# Mutational analysis of a nanobody against UPF0102 protein COT45_02240

Target sequence: MDTRRQFGIGGEEKASGFLRNKGYCILDRNYRRKGGEVDIVCEKKGTVVFVEVKRRKTDLFGEPFEAVDERKRRRIARNAKRWLYEKKLLGKCDVRFDIVSIIQRNGREEIAHIEDAFRP

Starting nanobody (VHH) sequence: QVKLEESGGGSVQAGGSLRLSCAASGHTYGKYEIGWFRQVPGKEREGVARIETDDGSTWYADSVRDRFTISQDNAKNTVYLQMNSLKLEDTAIYYCTLIFIFRRGHTITIYVWGQGTQVTVSS

Backbone model:
């Protein structure tokens, strides 16, 4: 059984609901093209935001918003550019890359939203 | 480590009242909001009410304004949601929620949810 896939599906739905409650408009989910995918694309006040949804382990210390590695950043940036091109928005709007981290433990849930988490 | 203890859920007839409690203990860092989200099975969670613990500022969803009141007891780190004039559509799982906002080169918002308590409104 692929626990990452199960968490990813439920986690993205929770992340989408969380973002909507913060006033974001969800534009796309699980945008997939050659070379990768973007978990959530959303918009607020004219800024298009590309969101990476991550699982956070309960026994990790330090920042709940650990950086996305360079290879992953490049993949997300490429798919973000492709998404913008397909929507005829490339070069026409502000863009931001966020992380939403989710942990479930002992019947409790933590969601951390890190705005402007990385620049490609 | 944050600990949330929810209570006060249950069944009630439409038009009735319930009072939810949430006691927060453990690692509360400076300024935070505490409140309630609710979820109907098959739907996304929605915010219900929040209170800023420092200044007592409140927020309510349009659907509950004038029927629900959020309040706090700072001596016990307990927040209450008084739910009056309950309607069938208020039936949901209600989650106590802590919200921390701080900056560390980025704006970071952290939400912590409890296990939830069922509220059922019947006709």
């Amino acid at each position: 059984m692929d626990t990452r896939r199960q968490f990813g599906i439920g986690g993205e739905e929770k992340a989408s609901g969380f973002l909507r409650n913060k006033g974001y408009c969800i534009l796309d989910r699980n945008y997939r093209r050659k070379g990768g995918e973007v978990d959530i694309v959303c918009e607020k006040k004219g800024t298009v935001v590309f969101v990476e949804v991550k699982r956070r382990k309960t026994d990790l210390f330090g920042e709940p918003f650990e950086a996305v590695d360079e290879r992953k950043r490049r993949r997300i940036a490429r798919n973000a550019k492709r998404w913008l091109y397909e929507k005829k928005l490339l070069g026409k709007c502000d863009v931001r890359f966020d992380i939403v981290s989710i942990i479930q433990r002992n019947g409790r849930e933590e969601i951390a939203h890190i705005e402007d988490a990385f620049r490609p | 480590q944050v600990k949330l203890e929810e209570s006060g859920g249950g069944s009630v007839q439409a038009g009735g009242s319930l009072r939810l409690s949430c006691a927060a203990s453990g690692h509360t860092y400076g300024k935070y909001e505490i409140g309630w989200f609710r979820q109907v099975p098959g739907k996304e969670r929605e915010g219900v009410a929040r209170i800023e613990t420092d200044d007592g500022s409140t927020w309510y969803a349009d659907s509950v304004r004038d029927r629900f009141t959020i309040s706090q007891d700072n001596a016990k780190n307990t927040v209450y949601l008084q739910m009056n004039s309950l309607k069938l559509e208020d039936t949901a799982i209600y989650y106590c929620t802590l919200i921390f906002i701080f900056r560390r080169g980025h704006t970071i918002t952290i939400y912590v949810w409890g296990q939830g308590t069922q509220v059922t409104v019947s006709s």

The target was the bacterial UPF0102 protein COT45_02240. Its site comprised a strand running from Arg108 to Ile114, the following loop, and a helix bearing Phe18, Arg20, Asn21 and Lys22. Binder residues 107, 109, 111 and 113, in CDR3 and the adjoining framework, paired through backbone hydrogen bonds with target Glu115, His113, Ile111 and Glu109, respectively. Numbering is sequential along each chain and follows no antibody scheme.

All structures and outcomes described here were predicted computationally, and none was measured. Each variant was compared with the current lead, initially the starting nanobody.

## Ile34→Leu

Computed binding was essentially unchanged by Ile34→Leu. Neither isomer made lasting contact with the target from this CDR1 position, and the mutation was not retained.

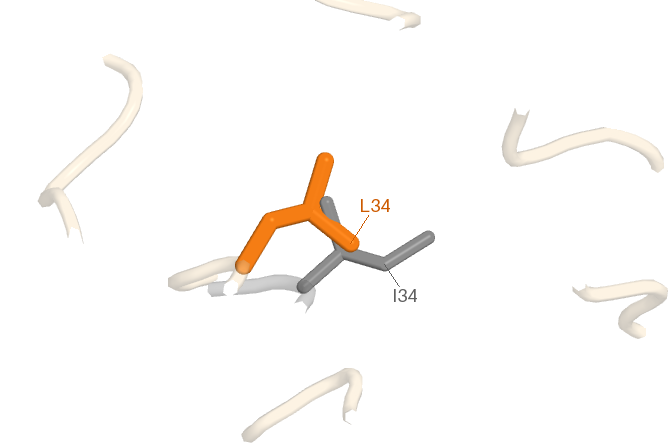
Ile34→Leu is shown with no target residue in range; close-ups use gray for the old side chain, orange for the new and blue for target residues. Here and below, any dashes link polar atoms that lie close in one sampled model; the text counts only contacts that most of the models share.

## Ile108→Leu + Thr109→Arg + Tyr111→Leu

The calculation strongly disfavored Ile108→Leu + Thr109→Arg + Tyr111→Leu. In the lead's CDR3, Ile108 lay against target Phe65 and Ile114, Thr109 hydrogen-bonded to target Lys22, and Tyr111 rested on target Phe18. The variant could not be placed reliably on the target, leaving each mutation's contribution unresolved.

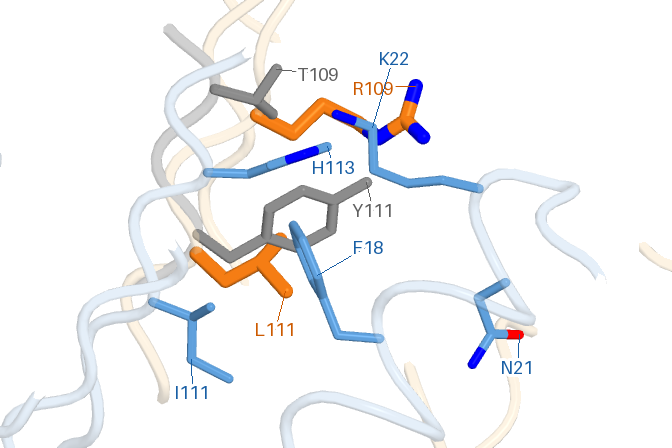
Thr109→Arg and Tyr111→Leu are overlaid on the lead's pose near target Phe18, Lys22 and His113.

## Ile108→Leu

On its own, Ile108→Leu was predicted to impair binding severely. No dependable complex remained, although leucine matches isoleucine in size and is similarly hydrophobic. The surface formed by target Phe65 and Ile114 may require isoleucine's shape, or its β-branching may help keep CDR3 extended for strand pairing.

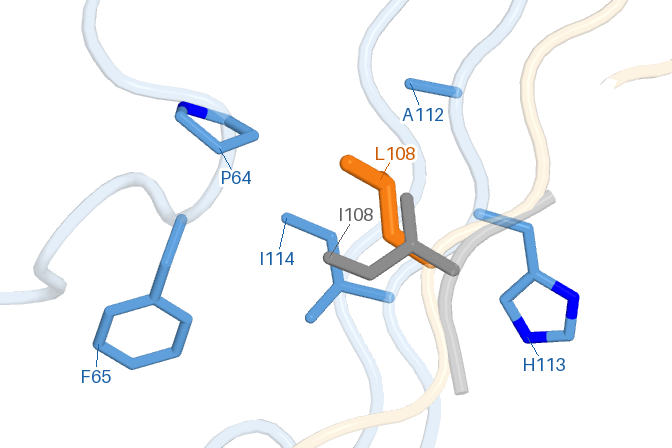
Ile108→Leu appears beside target Pro64, Phe65 and Ile114.

## Arg104→Asn + Thr107→Tyr + Tyr111→Asp + Val112→Asn

Computed binding fell sharply with Arg104→Asn + Thr107→Tyr + Tyr111→Asp + Val112→Asn. In CDR3, Arg104 had only grazed target Glu63, whereas Thr107, Tyr111 and Val112 had leaned on target Glu115, Phe18 and Glu110, respectively. The paired segment may have been disrupted, but without a trustworthy pose no single cause could be assigned.

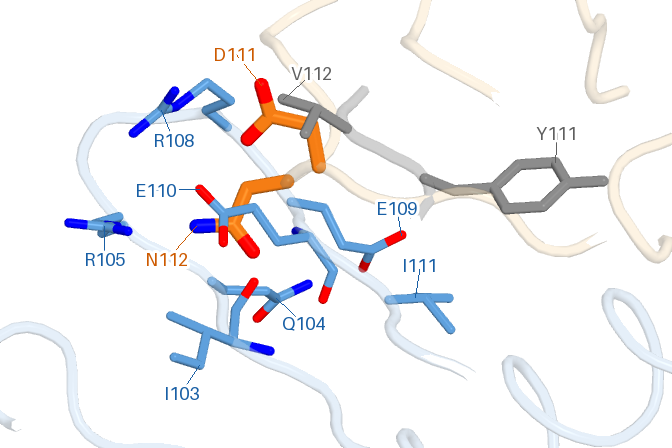
Tyr111→Asp and Val112→Asn are superimposed on the lead's pose near target Glu109, Glu110 and Ile111.

## Arg104→Gln + His106→Tyr + Ile108→Leu + Tyr111→Ser

Arg104→Gln + His106→Tyr + Ile108→Leu + Tyr111→Ser was expected to reduce affinity greatly. The lead's His106, also in CDR3, had contacted target Ile114 and Ala117 and hydrogen-bonded to the backbone of target Asp116. The variant had no well-defined binding mode, but Ile108→Leu alone had produced the same result, so little could be inferred about the other mutations.

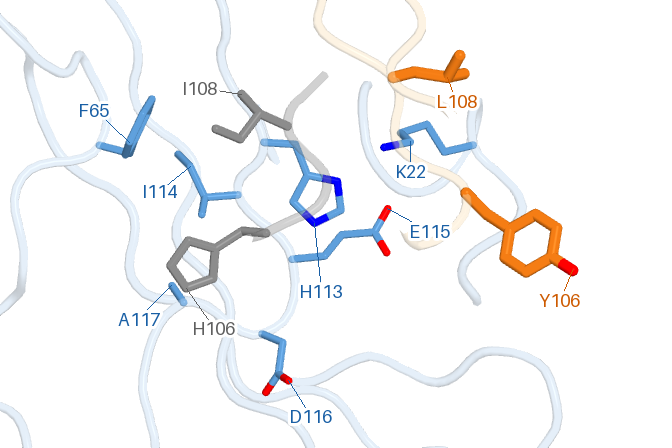
His106→Tyr and Ile108→Leu are overlaid on the lead's pose with target Phe65, Ile114, Asp116 and Ala117.

## Tyr111→Glu

Tyr111→Glu was predicted to improve binding greatly, and this variant became the current lead. Like tyrosine, glutamate lay against target Phe18 and kept the backbone bond to target Ile111. Binder Thr109 now also reached Phe18. Meanwhile, binder Arg45 lost its hydrogen bond to target Asn21, and binder Val112 and Trp113 lost their packing against target Glu110 and Ile111, respectively.

Removing the bulky ring may have let CDR3 settle closer to the helix. A negative charge might also suit nearby target Lys22, although no salt bridge was modelled.

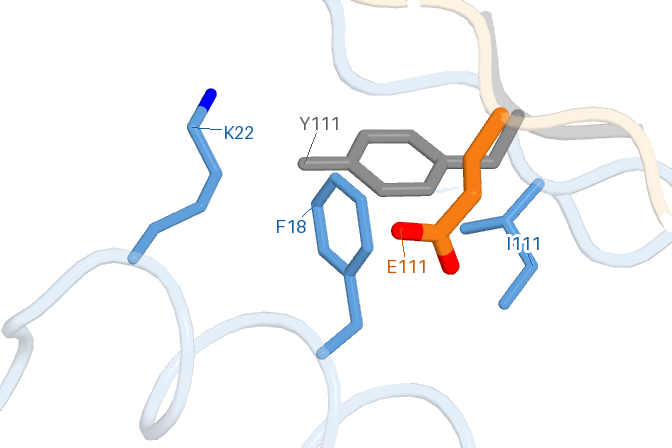
Tyr111→Glu is shown with target Phe18, Lys22 and Ile111.

## Ile108→Leu + Thr109→Arg + Glu111→Asp

Against the new lead, Ile108→Leu + Thr109→Arg + Glu111→Asp was heavily disfavored. The replaced residues had engaged target Ile114, Phe18 and Lys22, and no credible complex emerged without them. Arginine might be repelled by Lys22, and aspartate offers less aliphatic surface to Phe18, but Ile108→Leu could have been sufficient.

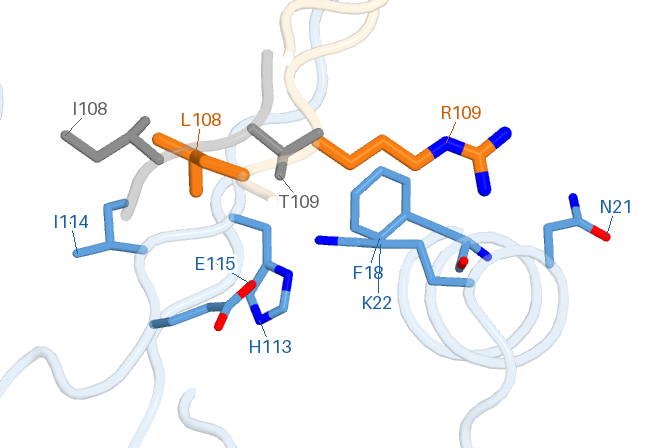
Thr109→Arg and Ile108→Leu are placed on the lead's pose near target Phe18, Lys22 and Ile114.

## Thr107→Ala

With Thr107→Ala, computed binding went down steeply. Alanine preserved both the backbone bond and the packing with target Glu115, so the contacts did not explain the loss. One possibility is that alanine's low strand propensity made the paired conformation less favorable.

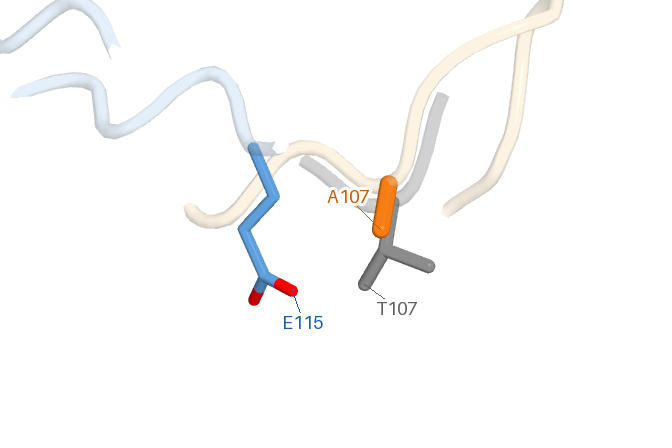
Thr107→Ala appears opposite target Glu115.

## His106→Glu + Thr107→Asn + Glu111→Gln

A large loss of affinity was expected for His106→Glu + Thr107→Asn + Glu111→Gln. Binder Glu106 gave up histidine's contacts with target Ile114, Asp116 and Ala117, perhaps because the acidic loop repelled it. Binder Asn107 and Gln111 kept their predecessors' contacts, and Asn107 added a hydrogen bond to the backbone of target Glu115. Elsewhere, binder Thr109 left target Phe18, while binder Phe102 met target Pro64. Position 106 was a plausible cause, though it was not isolated.

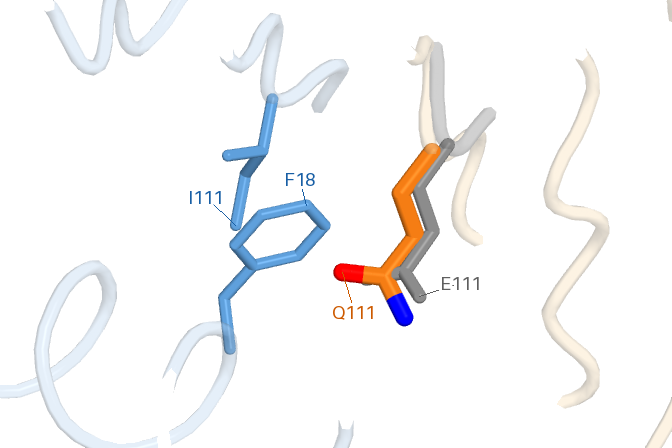
Glu111→Gln is shown with target Phe18 and Ile111.

## Thr109→Tyr

Thr109→Tyr was strongly disfavored by the calculation. Threonine had linked both elements of the target site, touching Phe18 and hydrogen-bonding to Lys22 on the helix while its backbone paired with His113 on the strand. With tyrosine the binder's placement became uncertain, suggesting too little room for an aromatic ring.

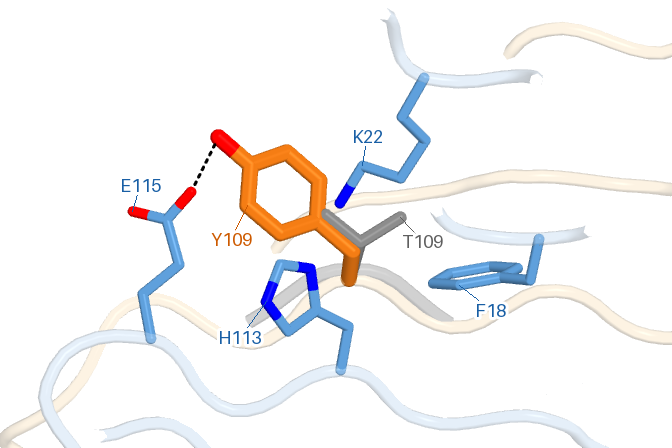
Thr109→Tyr appears among target Phe18, Lys22, His113 and Glu115.

## Gly30→Ser + Glu33→Thr + Ile101→Val

Computed binding went up with Gly30→Ser + Glu33→Thr + Ile101→Val, and all three joined Glu111 in the current lead. Positions 30 and 33 in CDR1 and 101 in CDR3 had no persistent target contact before or after. The gain may therefore have been indirect, perhaps through loop conformation, and could not be credited to any one mutation.

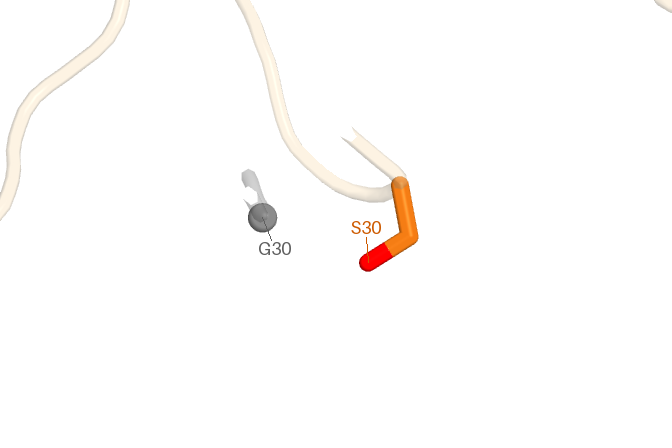
Gly30→Ser is shown with the earlier binder overlaid on the new pose and no target residue in range.

## Phe100→Tyr + Phe102→Leu + Arg104→Glu + Ile108→Leu

Phe100→Tyr + Phe102→Leu + Arg104→Glu + Ile108→Leu was predicted to impair binding greatly. In the lead's CDR3, Phe100 had rested on target Phe61, Phe102 had no stable partner, and Arg104 had brushed target Gly62 and Glu63. Like every earlier variant carrying Ile108→Leu, this one lacked a reliable pose. Repulsion between the new glutamate and target Glu63 may have contributed.

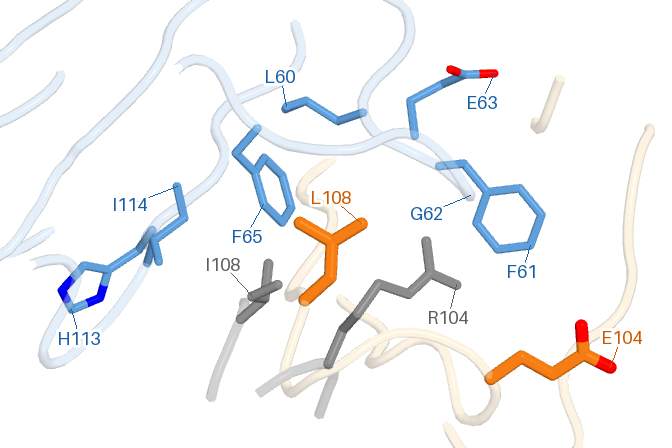
Ile108→Leu and Arg104→Glu are superimposed on the lead's pose near target Gly62, Glu63, Phe65 and Ile114.

## Ile34→Leu + Ile99→Thr + Phe100→Val + Thr107→Lys

The calculation favored Ile34→Leu + Ile99→Thr + Phe100→Val + Thr107→Lys, and all four were carried into the current lead. Binder Lys107 retained the backbone bond and packing with target Glu115 and added a salt bridge to it. Binder positions 34 and 99 stayed out of regular contact, Val100 lost phenylalanine's contact with target Phe61, and binder Ile110 no longer lay against target Ala112. The new charge pair offered the simplest explanation, but lysine was never tested alone.

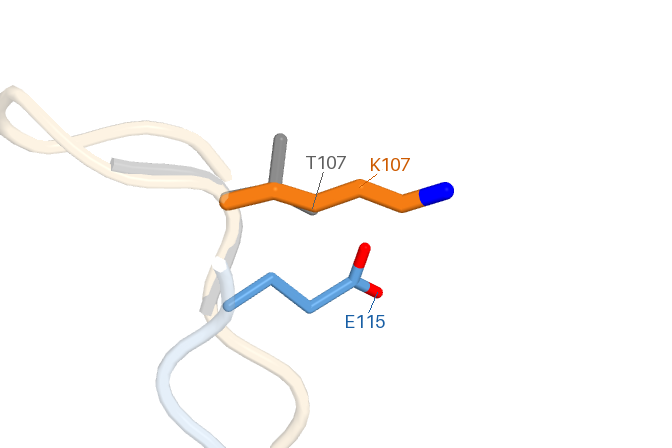
Thr107→Lys appears opposite target Glu115.

## Ile110→Gly

Ile110→Gly was expected to reduce affinity sharply. This CDR3 isoleucine had pressed against target Glu110, whereas glycine only skimmed target Phe61, Ile111 and Ala112. Removing the side chain probably sacrificed buried surface and loosened the middle of the paired strand.

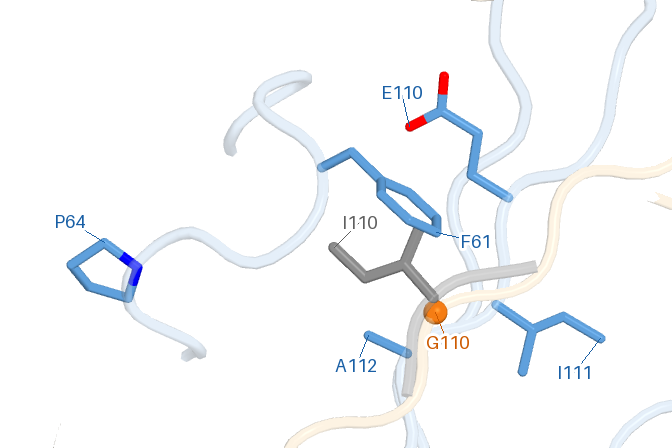
Ile110→Gly is shown with target Phe61, Glu110, Ile111 and Ala112.

## Arg50→Glu + His106→Asn + Glu111→Pro + Val112→Tyr

A large drop in computed binding followed Arg50→Glu + His106→Asn + Glu111→Pro + Val112→Tyr. Binder Arg50, in CDR2, and Val112 had made only marginal contacts, while His106 had engaged the target loop and Glu111 had paired with target Ile111. No convincing complex was obtained. Proline lacks an amide hydrogen and could have interrupted strand pairing, although its effect was not separated from the others.

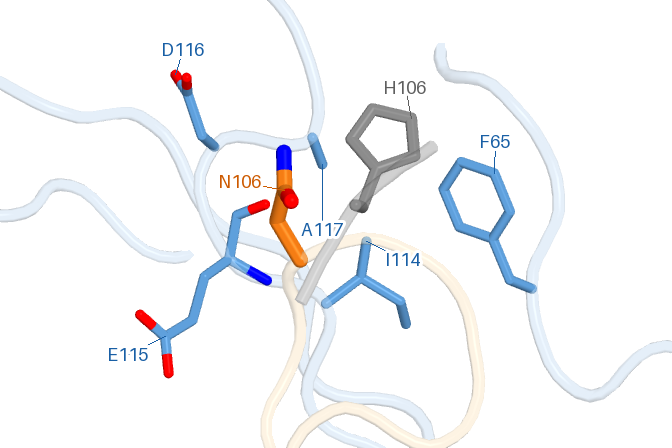
His106→Asn is overlaid on the lead's pose beside target Ile114, Asp116 and Ala117.

## Arg104→Lys + His106→Tyr + Thr109→Ser + Ile110→Tyr

Arg104→Lys + His106→Tyr + Thr109→Ser + Ile110→Tyr was predicted to impair binding, though less drastically. Binder position 104 remained unengaged. Tyr106 kept histidine's packing and reached target Phe65 but lost the hydrogen bond to target Asp116. Ser109 kept threonine's hydrogen bonds but, lacking its methyl group, no longer packed against target Phe18 and Lys22.

Binder Tyr110 added contact with target Phe61 and a hydrogen bond to target Glu110, against which binder Val112 also settled. These gains apparently did not offset the losses, and the lead was kept.

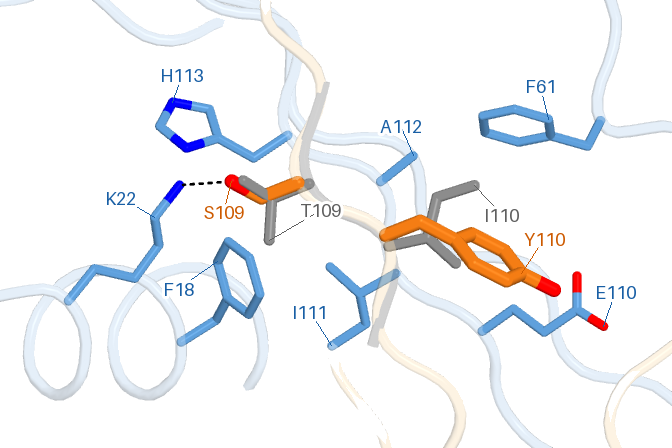
Thr109→Ser and Ile110→Tyr appear with target Phe18, Lys22, Phe61 and Glu110.

## The resulting design and the preferences of the site

The best design overall carried Gly30→Ser + Glu33→Thr + Ile34→Leu + Ile99→Thr + Phe100→Val + Ile101→Val + Thr107→Lys + Tyr111→Glu. Its predicted binding was far better than that of the starting nanobody, and its interface was modelled with confidence.

Final sequence: QVKLEESGGGSVQAGGSLRLSCAASGHTYSKYTLGWFRQVPGKEREGVARIETDDGSTWYADSVRDRFTISQDNAKNTVYLQMNSLKLEDTAIYYCTLTVVFRRGHKITIEVWGQGTQVTVSS

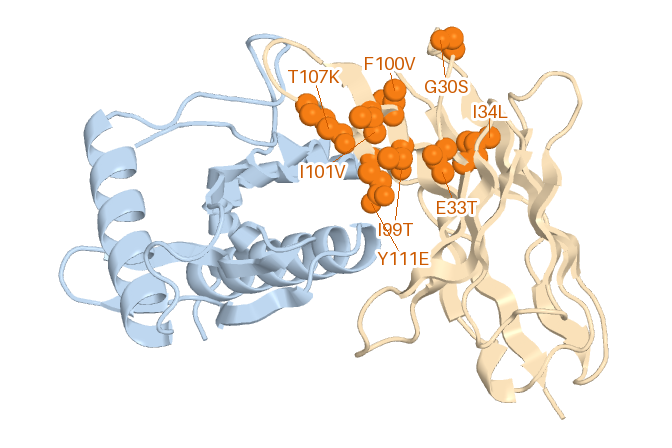
The whole final complex is shown with the target in pale blue, the binder in pale orange and the mutated side chains as orange spheres.

The predictions favored an extended binder strand whose backbone paired with the target at binder positions 107, 109, 111 and 113. Framework residues supported it: Glu44 and Arg45 formed salt bridges with target Arg20 and Glu109, Val2 hydrogen-bonded to target Arg108, and Phe37 rested on target Asn21.

On one face of this strand, the preferred side chains were glutamate at 111 against target Phe18, a compact threonine at 109 that both packed and hydrogen-bonded to the helix, and lysine at 107 opposite target Glu115, the last supported only in combination. On the other face, they were histidine at 106, bonding to the target loop, and β-branched, hydrophobic isoleucines at 108 and 110, against target Ile114 and Glu110.

The clearest substitutions to avoid, each strongly disfavored by the calculation on its own, were alanine at 107, leucine at 108, tyrosine at 109 and glycine at 110. Glutamate at 106 and proline at 111 were also suspect, on the weaker evidence of combined mutations.